Q: How does a small binder grip a surface that mixes exposed hydrophobic side chains with charges of both signs, many of them on loops? That is the problem at this site on tRNA pseudouridine synthase A from Dinoroseobacter shibae.

The target sequence is: MPRFALKIEYDGAPFAGWQRQREQPSVQGAVEAALRGLQPDHAGIAAAGRTDAGVHALGQVAHVDLARDWDPFRLSEALNAHLRPAPVAVLAAARVGEDFHARFSALERSYLFRLLVRRAPATHDAGLVWRVMNPLDVEAMREGAKYLIGKHDFTTFRSTMCQAASPVKTLDEITIEESPRDAGTEFRFHLRARSFLHNQVRSIVGTLERVGAGAWDPADVKTALEARDRAACGPVCAPQGLYLRAVRYPEDPFKPA

The starting binder is: GIRRYRVWVYDEDLGKYFSLNVEGDIDDDDLKDEYVELELTTVKTGHPIFLEVKRRKIKIKRL

Computed backbone of the complex, before any changes:
Amino acid sequence: MPRFALKIEYDGAPFAGWQRQREQPSVQGAVEAALRGLQPDHAGIAAAGRTDAGVHALGQVAHVDLARDWDPFRLSEALNAHLRPAPVAVLAAARVGEDFHARFSALERSYLFRLLVRRAPATHDAGLVWRVMNPLDVEAMREGAKYLIGKHDFTTFRSTMCQAASPVKTLDEITIEESPRDAGTEFRFHLRARSFLHNQVRSIVGTLERVGAGAWDPADVKTALEARDRAACGPVCAPQGLYLRAVRYPEDPFKPA
Amino acid sequence: GIRRYRVWVYDEDLGKYFSLNVEGDIDDDDLKDEYVELELTTVKTGHPIFLEVKRRKIKIKRL
């Protein structure tokens, strides 16, 4: 059966996350409903990463098996026609082999977190950033973030509901970009790893905000990490700043031939 | 040593097993814990595959 990879962008605000729920809207549910418009008996889709309620994606990847051997561009156009007006779009489709799995073939996930500093509330992007009112010391946050790079037991930074096999992960990158806006300053956190624990990124950003605000010293991040205790973590920050940015594979399925 | 296996991994999104032939060095100690972390190579394409799943969600048969 022909297998297709789908690159998917979405605004997560109206959804109770990626994963299908019994009674709440989900991104998976929206995409599967669009797929039923093309093939009512499709087997469902599998994603590279499940995103929580309110979390966005710039480049989620999923795969689906379809009976028809679609031209990938035509498939993406047809799905987008069925998806409107939902804030979910297929950016690209690609034919892939049967050994491709959106989750298990992935080598790396990258996340973007958008943190807006200004006293006035967010407006045009209120559901797309986490706004905090008070200035943040970016150099302190960068110093605290350095303790998190590398292979660690991230028990402190995972949800008590986390179902991951192991709390030991390798964080390959965490960098903080300062991006001035017409009003306020946006800090963009870039994180990259093979895989992440549930709430790990939001727990890290919430903790670094405490460092940036001066409530924590940068070295308290190291202390928290080494405690291996969820209670030592800073607060889990709001989801609306978080974006699953990209998923990397051994061969990029969406690159032109 | 490096051997060939058929693996079945439960795909919770689809409610079914994903299965393929792989090569790797899997020993009994890799399979003792509540979770399994395996770095394997797909037989058909030679691509790496990383399996991080609970032990009860994976079946492995040596070929």
């Amino acid at each position: 059966m022909p297998r297709f990879a789908l690159k998917i962008e979405y605004d997560g605000a109206p959804f109770a996350g990626w994963q299908r729920q019994r009674e709440q809207p989900s991104v998976q549910g929206a995409v599967e409903a669009a797929l039923r418009g093309l093939q009512p008996d499709h087997a469902g889709i599998a994603a590279a990463g499940r995103t929580d309620a309110g979390v966005h994606a710039l480049g989620q990847v999923a795969h689906v098996d379809l009976a028809r051997d679609w031209d990938p561009f035509r498939l993406s156009e047809a799905l987008n026609a069925h998806l409107r007006p939902a804030p979910v779009a297929v950016l690209a489709a690609a034919r892939v082999g049967e050994d491709f799995h959106a989750r298990f073939s992935a080598l790396e996930r990258s996340y973007l977190f958008r943190l807006l500093v200004r006293r006035a509330p967010a407006t045009h992007d209120a559901g797309l950033v986490w706004r905090v009112m008070n200035p943040l010391d970016v150099e302190a946050m960068r110093e605290g973030a350095k303790y998190l790079i590398g292979k660690h037991d991230f028990t402190t930074f995972r949800s008590t509901m986390c179902q991951a096999a192991s709390p030991v992960k390798t964080l390959d990158e965490i960098t903080i970009e300062e991006s001035p806006r017409d009003a306020g300053t946006e800090f963009r956190f870039h994180l990259r790893a093979r895989s992440f624990l549930h709430n790990q990124v939001r727990s890290i950003v919430g903790t670094l905000e405490r460092v940036g605000a001066g409530a924590w010293d940068p070295a308290d991040v190291k202390t928290a990490l080494e405690a291996r205790d969820r209670a030592a973590c800073g607060p889990v920050c709001a989801p609306q700043g978080l974006y699953l940015r990209a998923v990397r594979y051994p061969e990029d399925p969406f690159k032109p031939a | 040593g490096i051997r060939r296996y058929r693996v079945w991994v439960y795909d919770e999104d689809l409610g079914k097993y994903f299965s393929l032939n792989v090569e790797g060095d899997i020993d009994d100690d890799d399979l003792k814990d509540e979770y399994v972390e395996l770095e394997l190579t797909t037989v058909k394409t030679g691509h790496p595959i990383f399996l991080e799943v609970k032990r009860r969600k994976i079946k492995i048969k040596r070929l």

A: It has to cover the greasy patches while giving polar groups partners to replace the water they lose. All structures and binding effects discussed here are computed, and none is measured.

Q: Each substitution goes into the working design, the best binder so far. Is T42N better, worse or equivalent?

A: Better, by prediction, so it becomes the working design. On the binder's third strand, Thr42 only grazes target Asp99, whereas Asn42 hydrogen bonds to it. The amide probably reaches the carboxylate more easily, outweighing the loss of binder Leu20's contact with that aspartate.

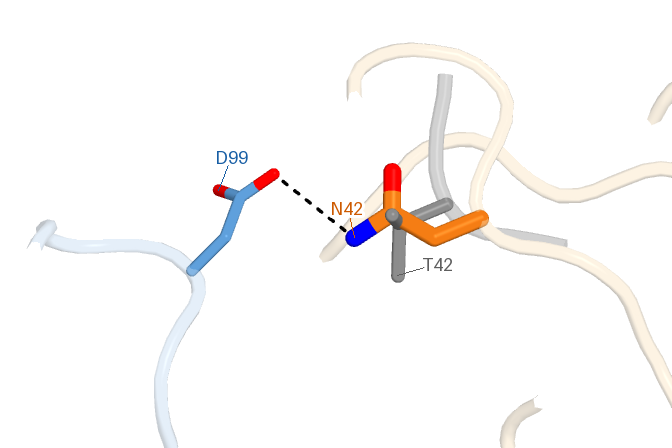
T42N beside target Asp99, with the old side chain gray, the new one orange and the target blue. Throughout, dashed lines are the polar contacts of just the one model drawn; the discussion ignores those that don't recur across predictions.

Q: Does N42M impair binding?

A: Yes, predicted binding is impaired, and Asn42 stays. Methionine rests against target Asp99 but cannot donate a hydrogen bond. New bonds from binder Glu37 and Glu52 to target Ser166 and Arg103, respectively, apparently do not compensate.

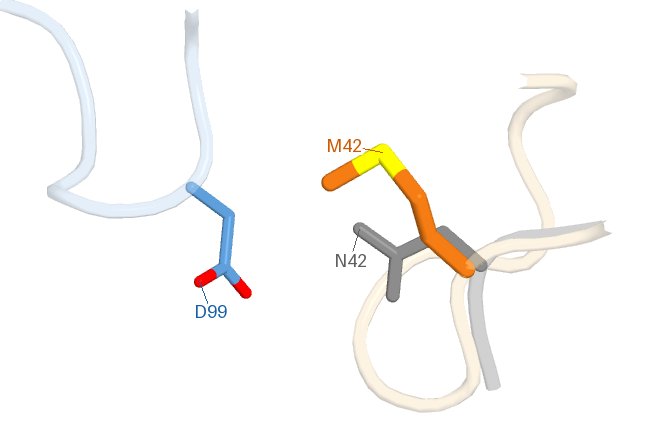
N42M with target Asp99.

Q: If D11A were the only difference, would binding remain the same?

A: No, it is expected to decrease. Asp11, on the binder's first strand, hydrogen bonds to target His101. Alanine hardly reaches that ring and has no polar group to offer, which likely accounts for the drop.

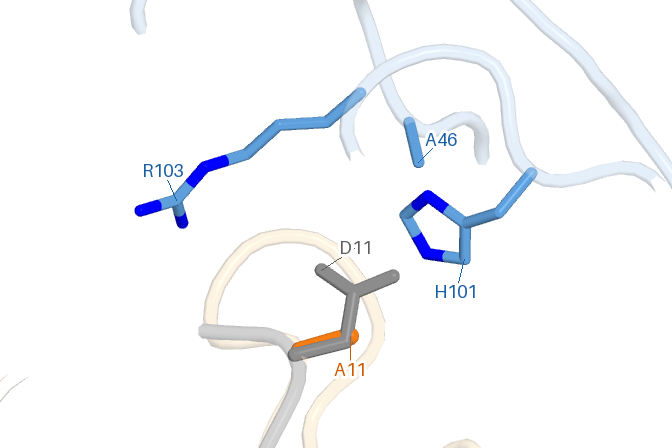
D11A among target Ala46, His101 and Arg103.

Q: How does E12T rate: better, worse or equivalent?

A: Equivalent in the predictions, so Glu12 stays. In the working design, this binder loop residue only brushes target Arg50 and Arg103. Threonine hydrogen bonds to Arg50, perhaps just offsetting the loss of a negative charge near two arginines.

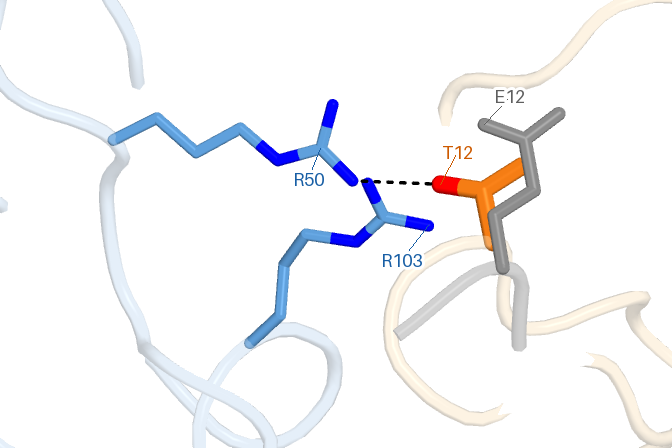
E12T near target Arg50 and Arg103.

Q: Does H47N weaken binding?

A: No, modelled binding is left intact, though without a gain His47 is kept. From the binder's fourth strand, histidine lies against target Pro250 and Glu251. Asparagine retains only the proline contact, suggesting that the other is dispensable.

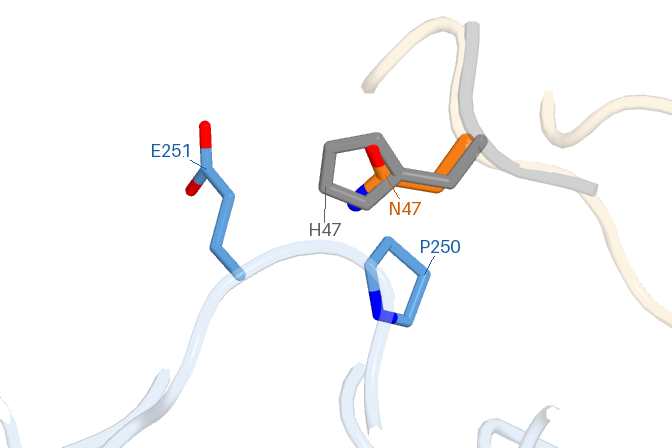
H47N with target Pro250 and Glu251.

Q: With F18D alone, would binding stay the same?

A: No, predicted binding falls sharply. Phe18, on the binder's second strand, nestles against target Asp99, His101 and Phe104. Aspartate merely skims target Arg3 and His101, so it probably leaves a gap while bringing negative charge near Asp99. Binder Asn42 also loses its hydrogen bond, and binder Asp13 trades its salt bridge with target Arg50 for backbone hydrogen bonds to target Arg20 and Gln28.

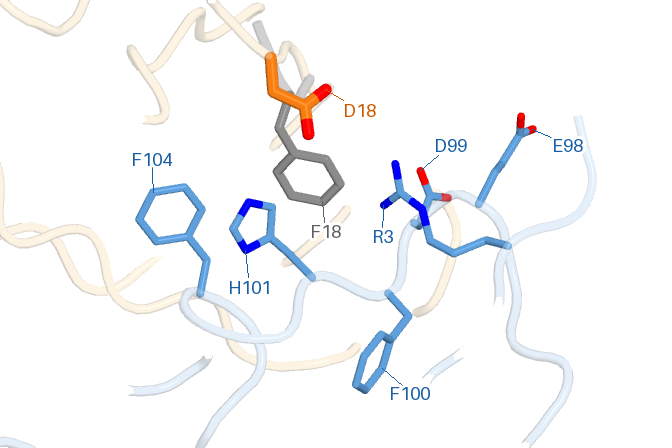
F18D among target residues including Arg3, Asp99, His101 and Phe104.

Q: Is V36S a better binder, a worse one or equivalent?

A: Worse, as computed. Neither side chain at this third-strand position steadily touches the target, so contacts don't explain it. Valine favors strands more than serine does and may support the binder's own fold.

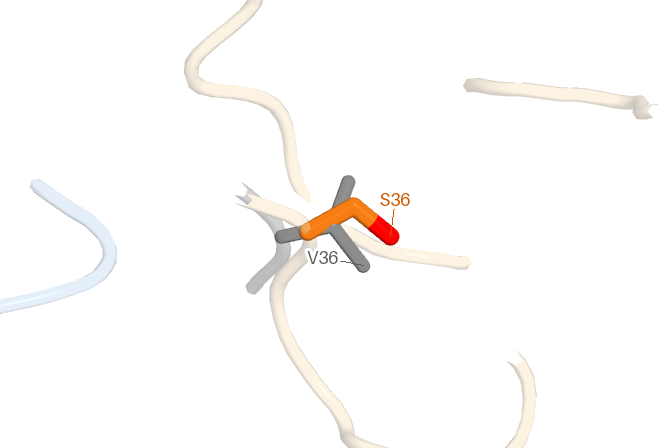
V36S, with no target residue close enough to draw.

Q: Does E52L impair binding?

A: Yes, binding is predicted to weaken. Glu52, on the binder's fourth strand, forms a salt bridge with target Lys169 and a hydrogen bond with target Ser195. Leucine can make neither, and its faint contact with target Ala165 and Lys169 seems a poor exchange.

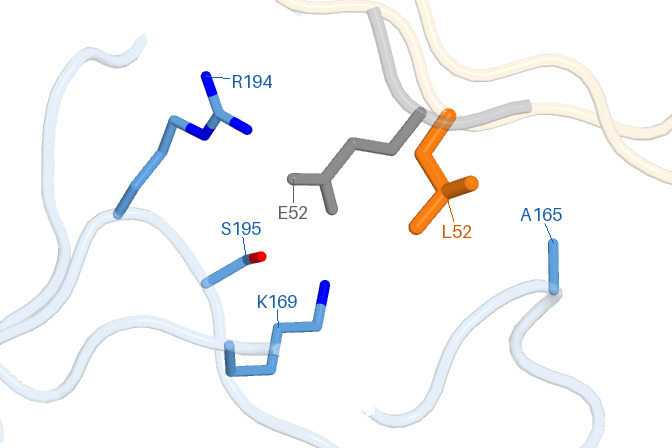
E52L with target Ala165, Lys169, Arg194 and Ser195.

Q: If F18Y, Y35W and N42K came together, would binding be unchanged?

A: No, it is expected to drop greatly. In the working design, binder Phe18 covers target Asp99, His101 and Phe104, binder Tyr35 lies along target Gln163 to Ala165, and binder Asn42 bonds to Asp99. The variant cannot be placed reliably on the target, so its contacts are unknown, and no single substitution can be blamed.

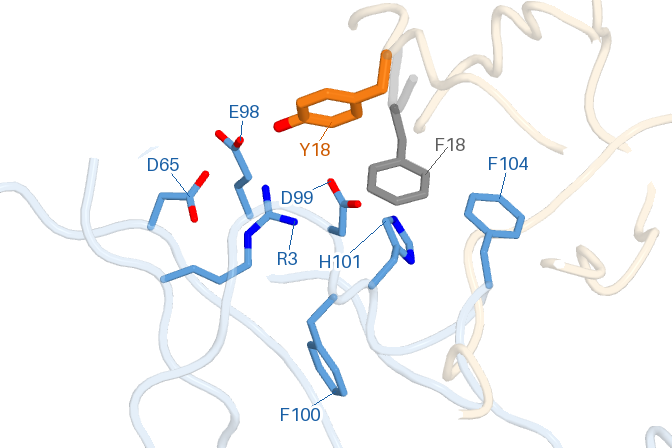
F18Y, with the variant laid onto the earlier design's pose, near target Asp99, His101 and Phe104.

Q: What about V36L: better, worse or equivalent?

A: Equivalent by prediction, and Val36 remains. Valine has no steady target contact, and leucine only just reaches target Ala165. Since leucine is tolerated and serine is not, hydrophobic character may matter more here than exact shape.

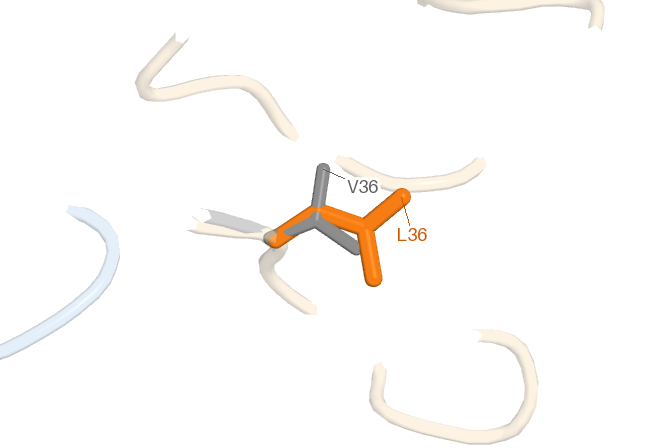
V36L, with no target residue within drawing range.

Q: Does H47E hurt binding?

A: Yes, computed binding suffers. Glutamate keeps histidine's contact with target Pro250 and loses the one with target Glu251. Asparagine does the same without penalty, so the likelier cause is repulsion between the new carboxylate and Glu251.

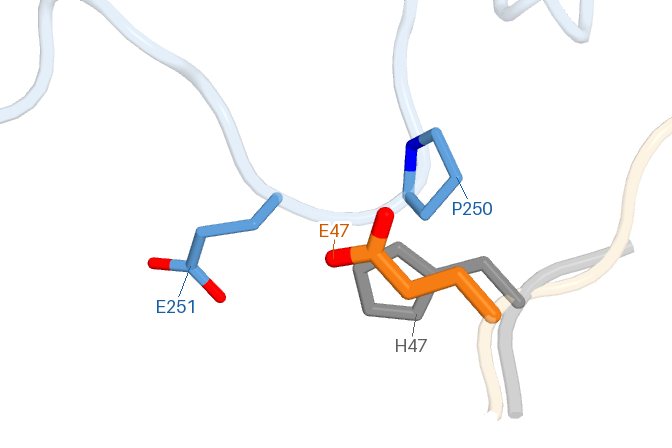
H47E beside target Pro250 and Glu251.

Q: Would binding hold steady with Y35L as the only change?

A: No, it is predicted to fall steeply. Tyr35, on the binder's third strand, lies across target Gln163, Ala164 and Ala165, while the leucine variant has no dependable bound arrangement. A broad, flat ring may cover this loop in a way a branched side chain cannot.

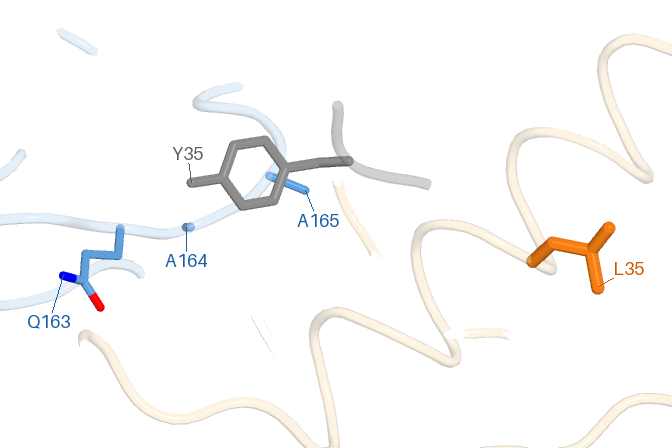
Y35L, laid onto the earlier design's pose, with target Gln163, Ala164 and Ala165.

Q: Does Y35F come out better, worse or equivalent?

A: Better in the predictions, and it joins Asn42 in the working design. Phenylalanine keeps the ring against target Ala164 and Ala165 and gives up the Gln163 contact. The ring seems to be the useful part, and tyrosine's hydroxyl may be costly to pull out of water here.

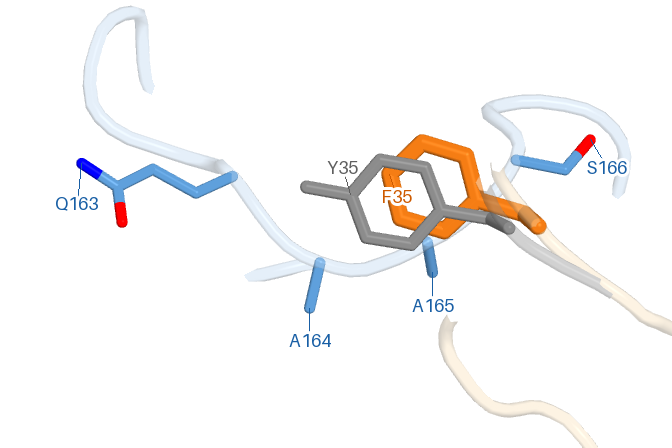
Y35F along target Gln163 to Ser166.

Q: Do F35L, E39A and F50T together impair binding?

A: Yes, predicted binding is severely impaired, and no trustworthy pose emerges. The substitutions remove the ring on target Ala164 and Ala165, binder Glu39's salt bridge with target Arg194, and binder Phe50's ring against target Leu107 and Arg194. Leucine at position 35 is already very damaging alone, so this says little about the other two.

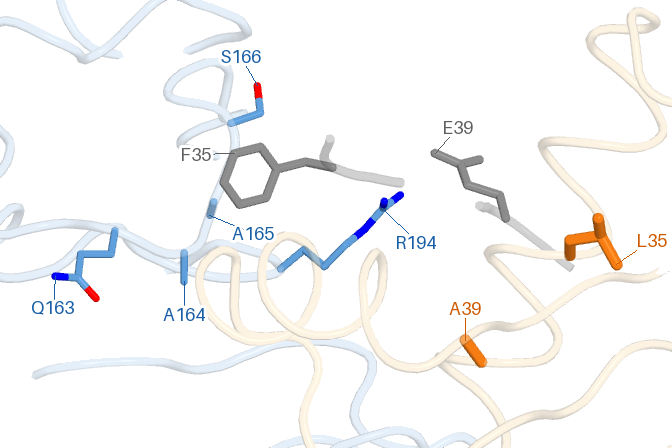
F35L and E39A, laid onto the earlier design's pose, with target Gln163 to Ser166 and Arg194.

Q: If I49L were the only difference, would binding remain the same?

A: Yes, it is expected to stay about the same, so Ile49 is kept. Both isomers sit against target Phe104 from the binder's fourth strand and apparently serve equally well. Binder Glu39 stops packing against target Arg194, at no evident cost.

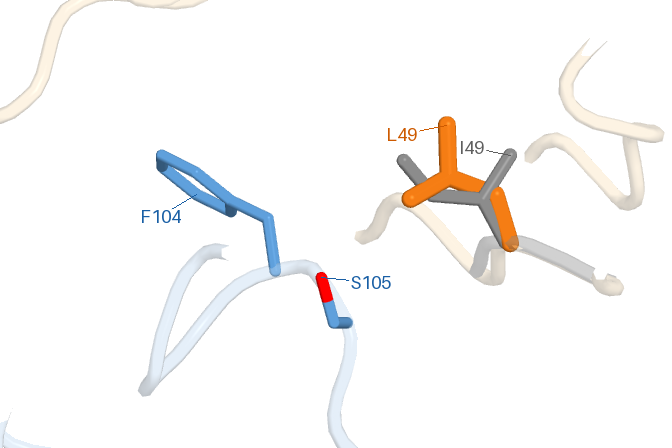
I49L near target Phe104 and Ser105.

Q: Is D11S better, worse or equivalent?

A: Equivalent, as modelled, and Asp11 stays. Serine preserves the hydrogen bond to target His101. Set beside the loss with alanine, this suggests that the bond matters more than the charge.

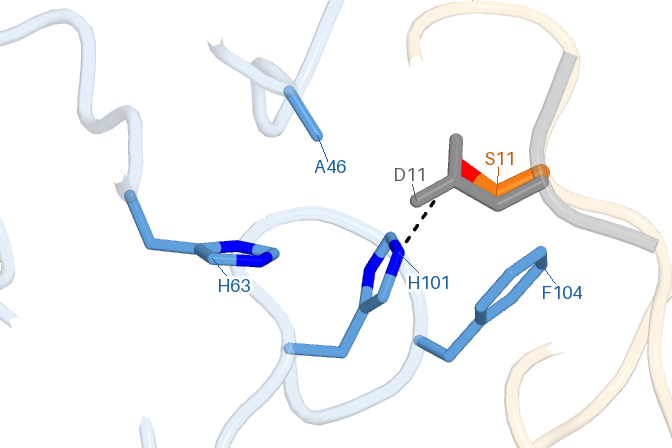
D11S among target Ala46, His63, His101 and Phe104.

Q: Does E52L impair binding now that the binder carries Phe35?

A: Yes, and this time the predicted loss is large. Here Glu52 pairs with both Lys169 and Arg194 of the target and bonds to its Ser195, while leucine just leans on target Ala165. The extra salt bridge at stake may explain the heavier penalty. Elsewhere, binder Glu37 gains a bridge to Arg194, binder Glu39 loses its packing there, and binder Glu12 loses a bridge to target Arg103.

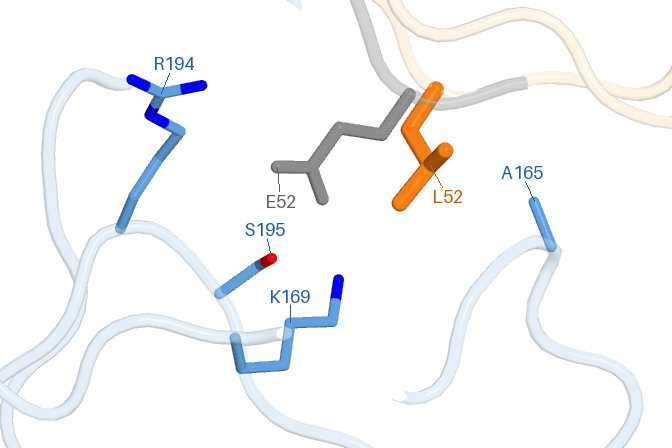
E52L in the Phe35 binder, with target Ala165, Lys169, Arg194 and Ser195.

Q: Would binding remain the same with P48E, F50I and K57E?

A: No, it is predicted to increase, and all three are carried forward. On the binder's fourth strand, Glu48 keeps proline's contact with target Leu107 but not with target Pro250, and Ile50 meets target Leu107 and Arg194 as phenylalanine does. Binder loop position 57 has no steady target contact either way.

Binder Glu12 and Glu37 gain salt bridges to target Arg50 and Arg194, respectively, while binder Glu39 and His47 lose packing against target Arg194 and Glu251. Added negative charge or a more regular strand without proline could help, but no substitution can be credited separately.

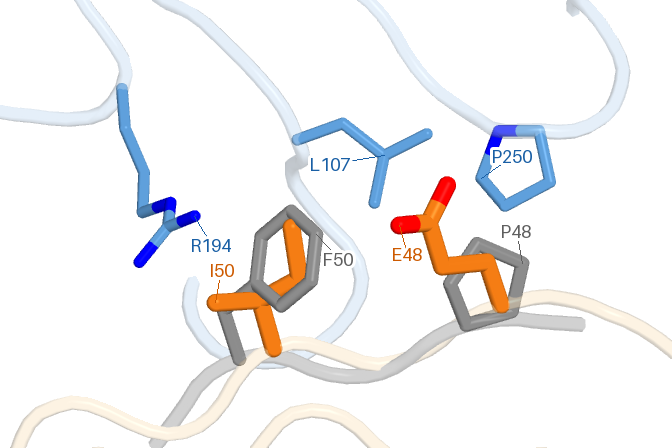
F50I and P48E with target Leu107, Arg194 and Pro250.

Q: Which design is best overall?

A: The one carrying T42N, Y35F, P48E, F50I and K57E. It is predicted to bind far better than the start, and its interface is modelled with confidence.

Its sequence is: GIRRYRVWVYDEDLGKYFSLNVEGDIDDDDLKDEFVELELTNVKTGHEIILEVKRREIKIKRL

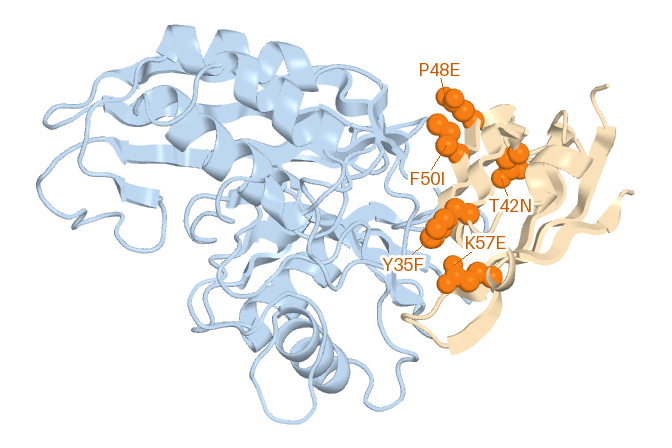
The whole final complex, with the target pale blue, the binder pale orange and side chains that differ from the start as orange spheres.

Q: What does this target want from a binder?

A: The predictions favor two aromatic anchors: binder Phe18 against target His101 and Phe104, and binder Phe35 across target Ala164 to Ser166. Around them they favor hydrogen bonding from binder Asn42 to target Asp99 and from aspartate or serine at binder position 11 to His101, plus binder Glu52 facing target Lys169, Arg194 and Ser195. The best design also sets other acidic residues by target Arg50 and Arg194, and hydrophobic ones on target Phe104 and Leu107.

Binder positions 12 and 49 tolerate the swaps tried, 47 accepts asparagine, and 36 accepts valine or leucine but not serine. The predictions disfavor removing either aromatic anchor, making positions 11, 42 or 52 nonpolar, and putting an acid at 47 beside target Glu251.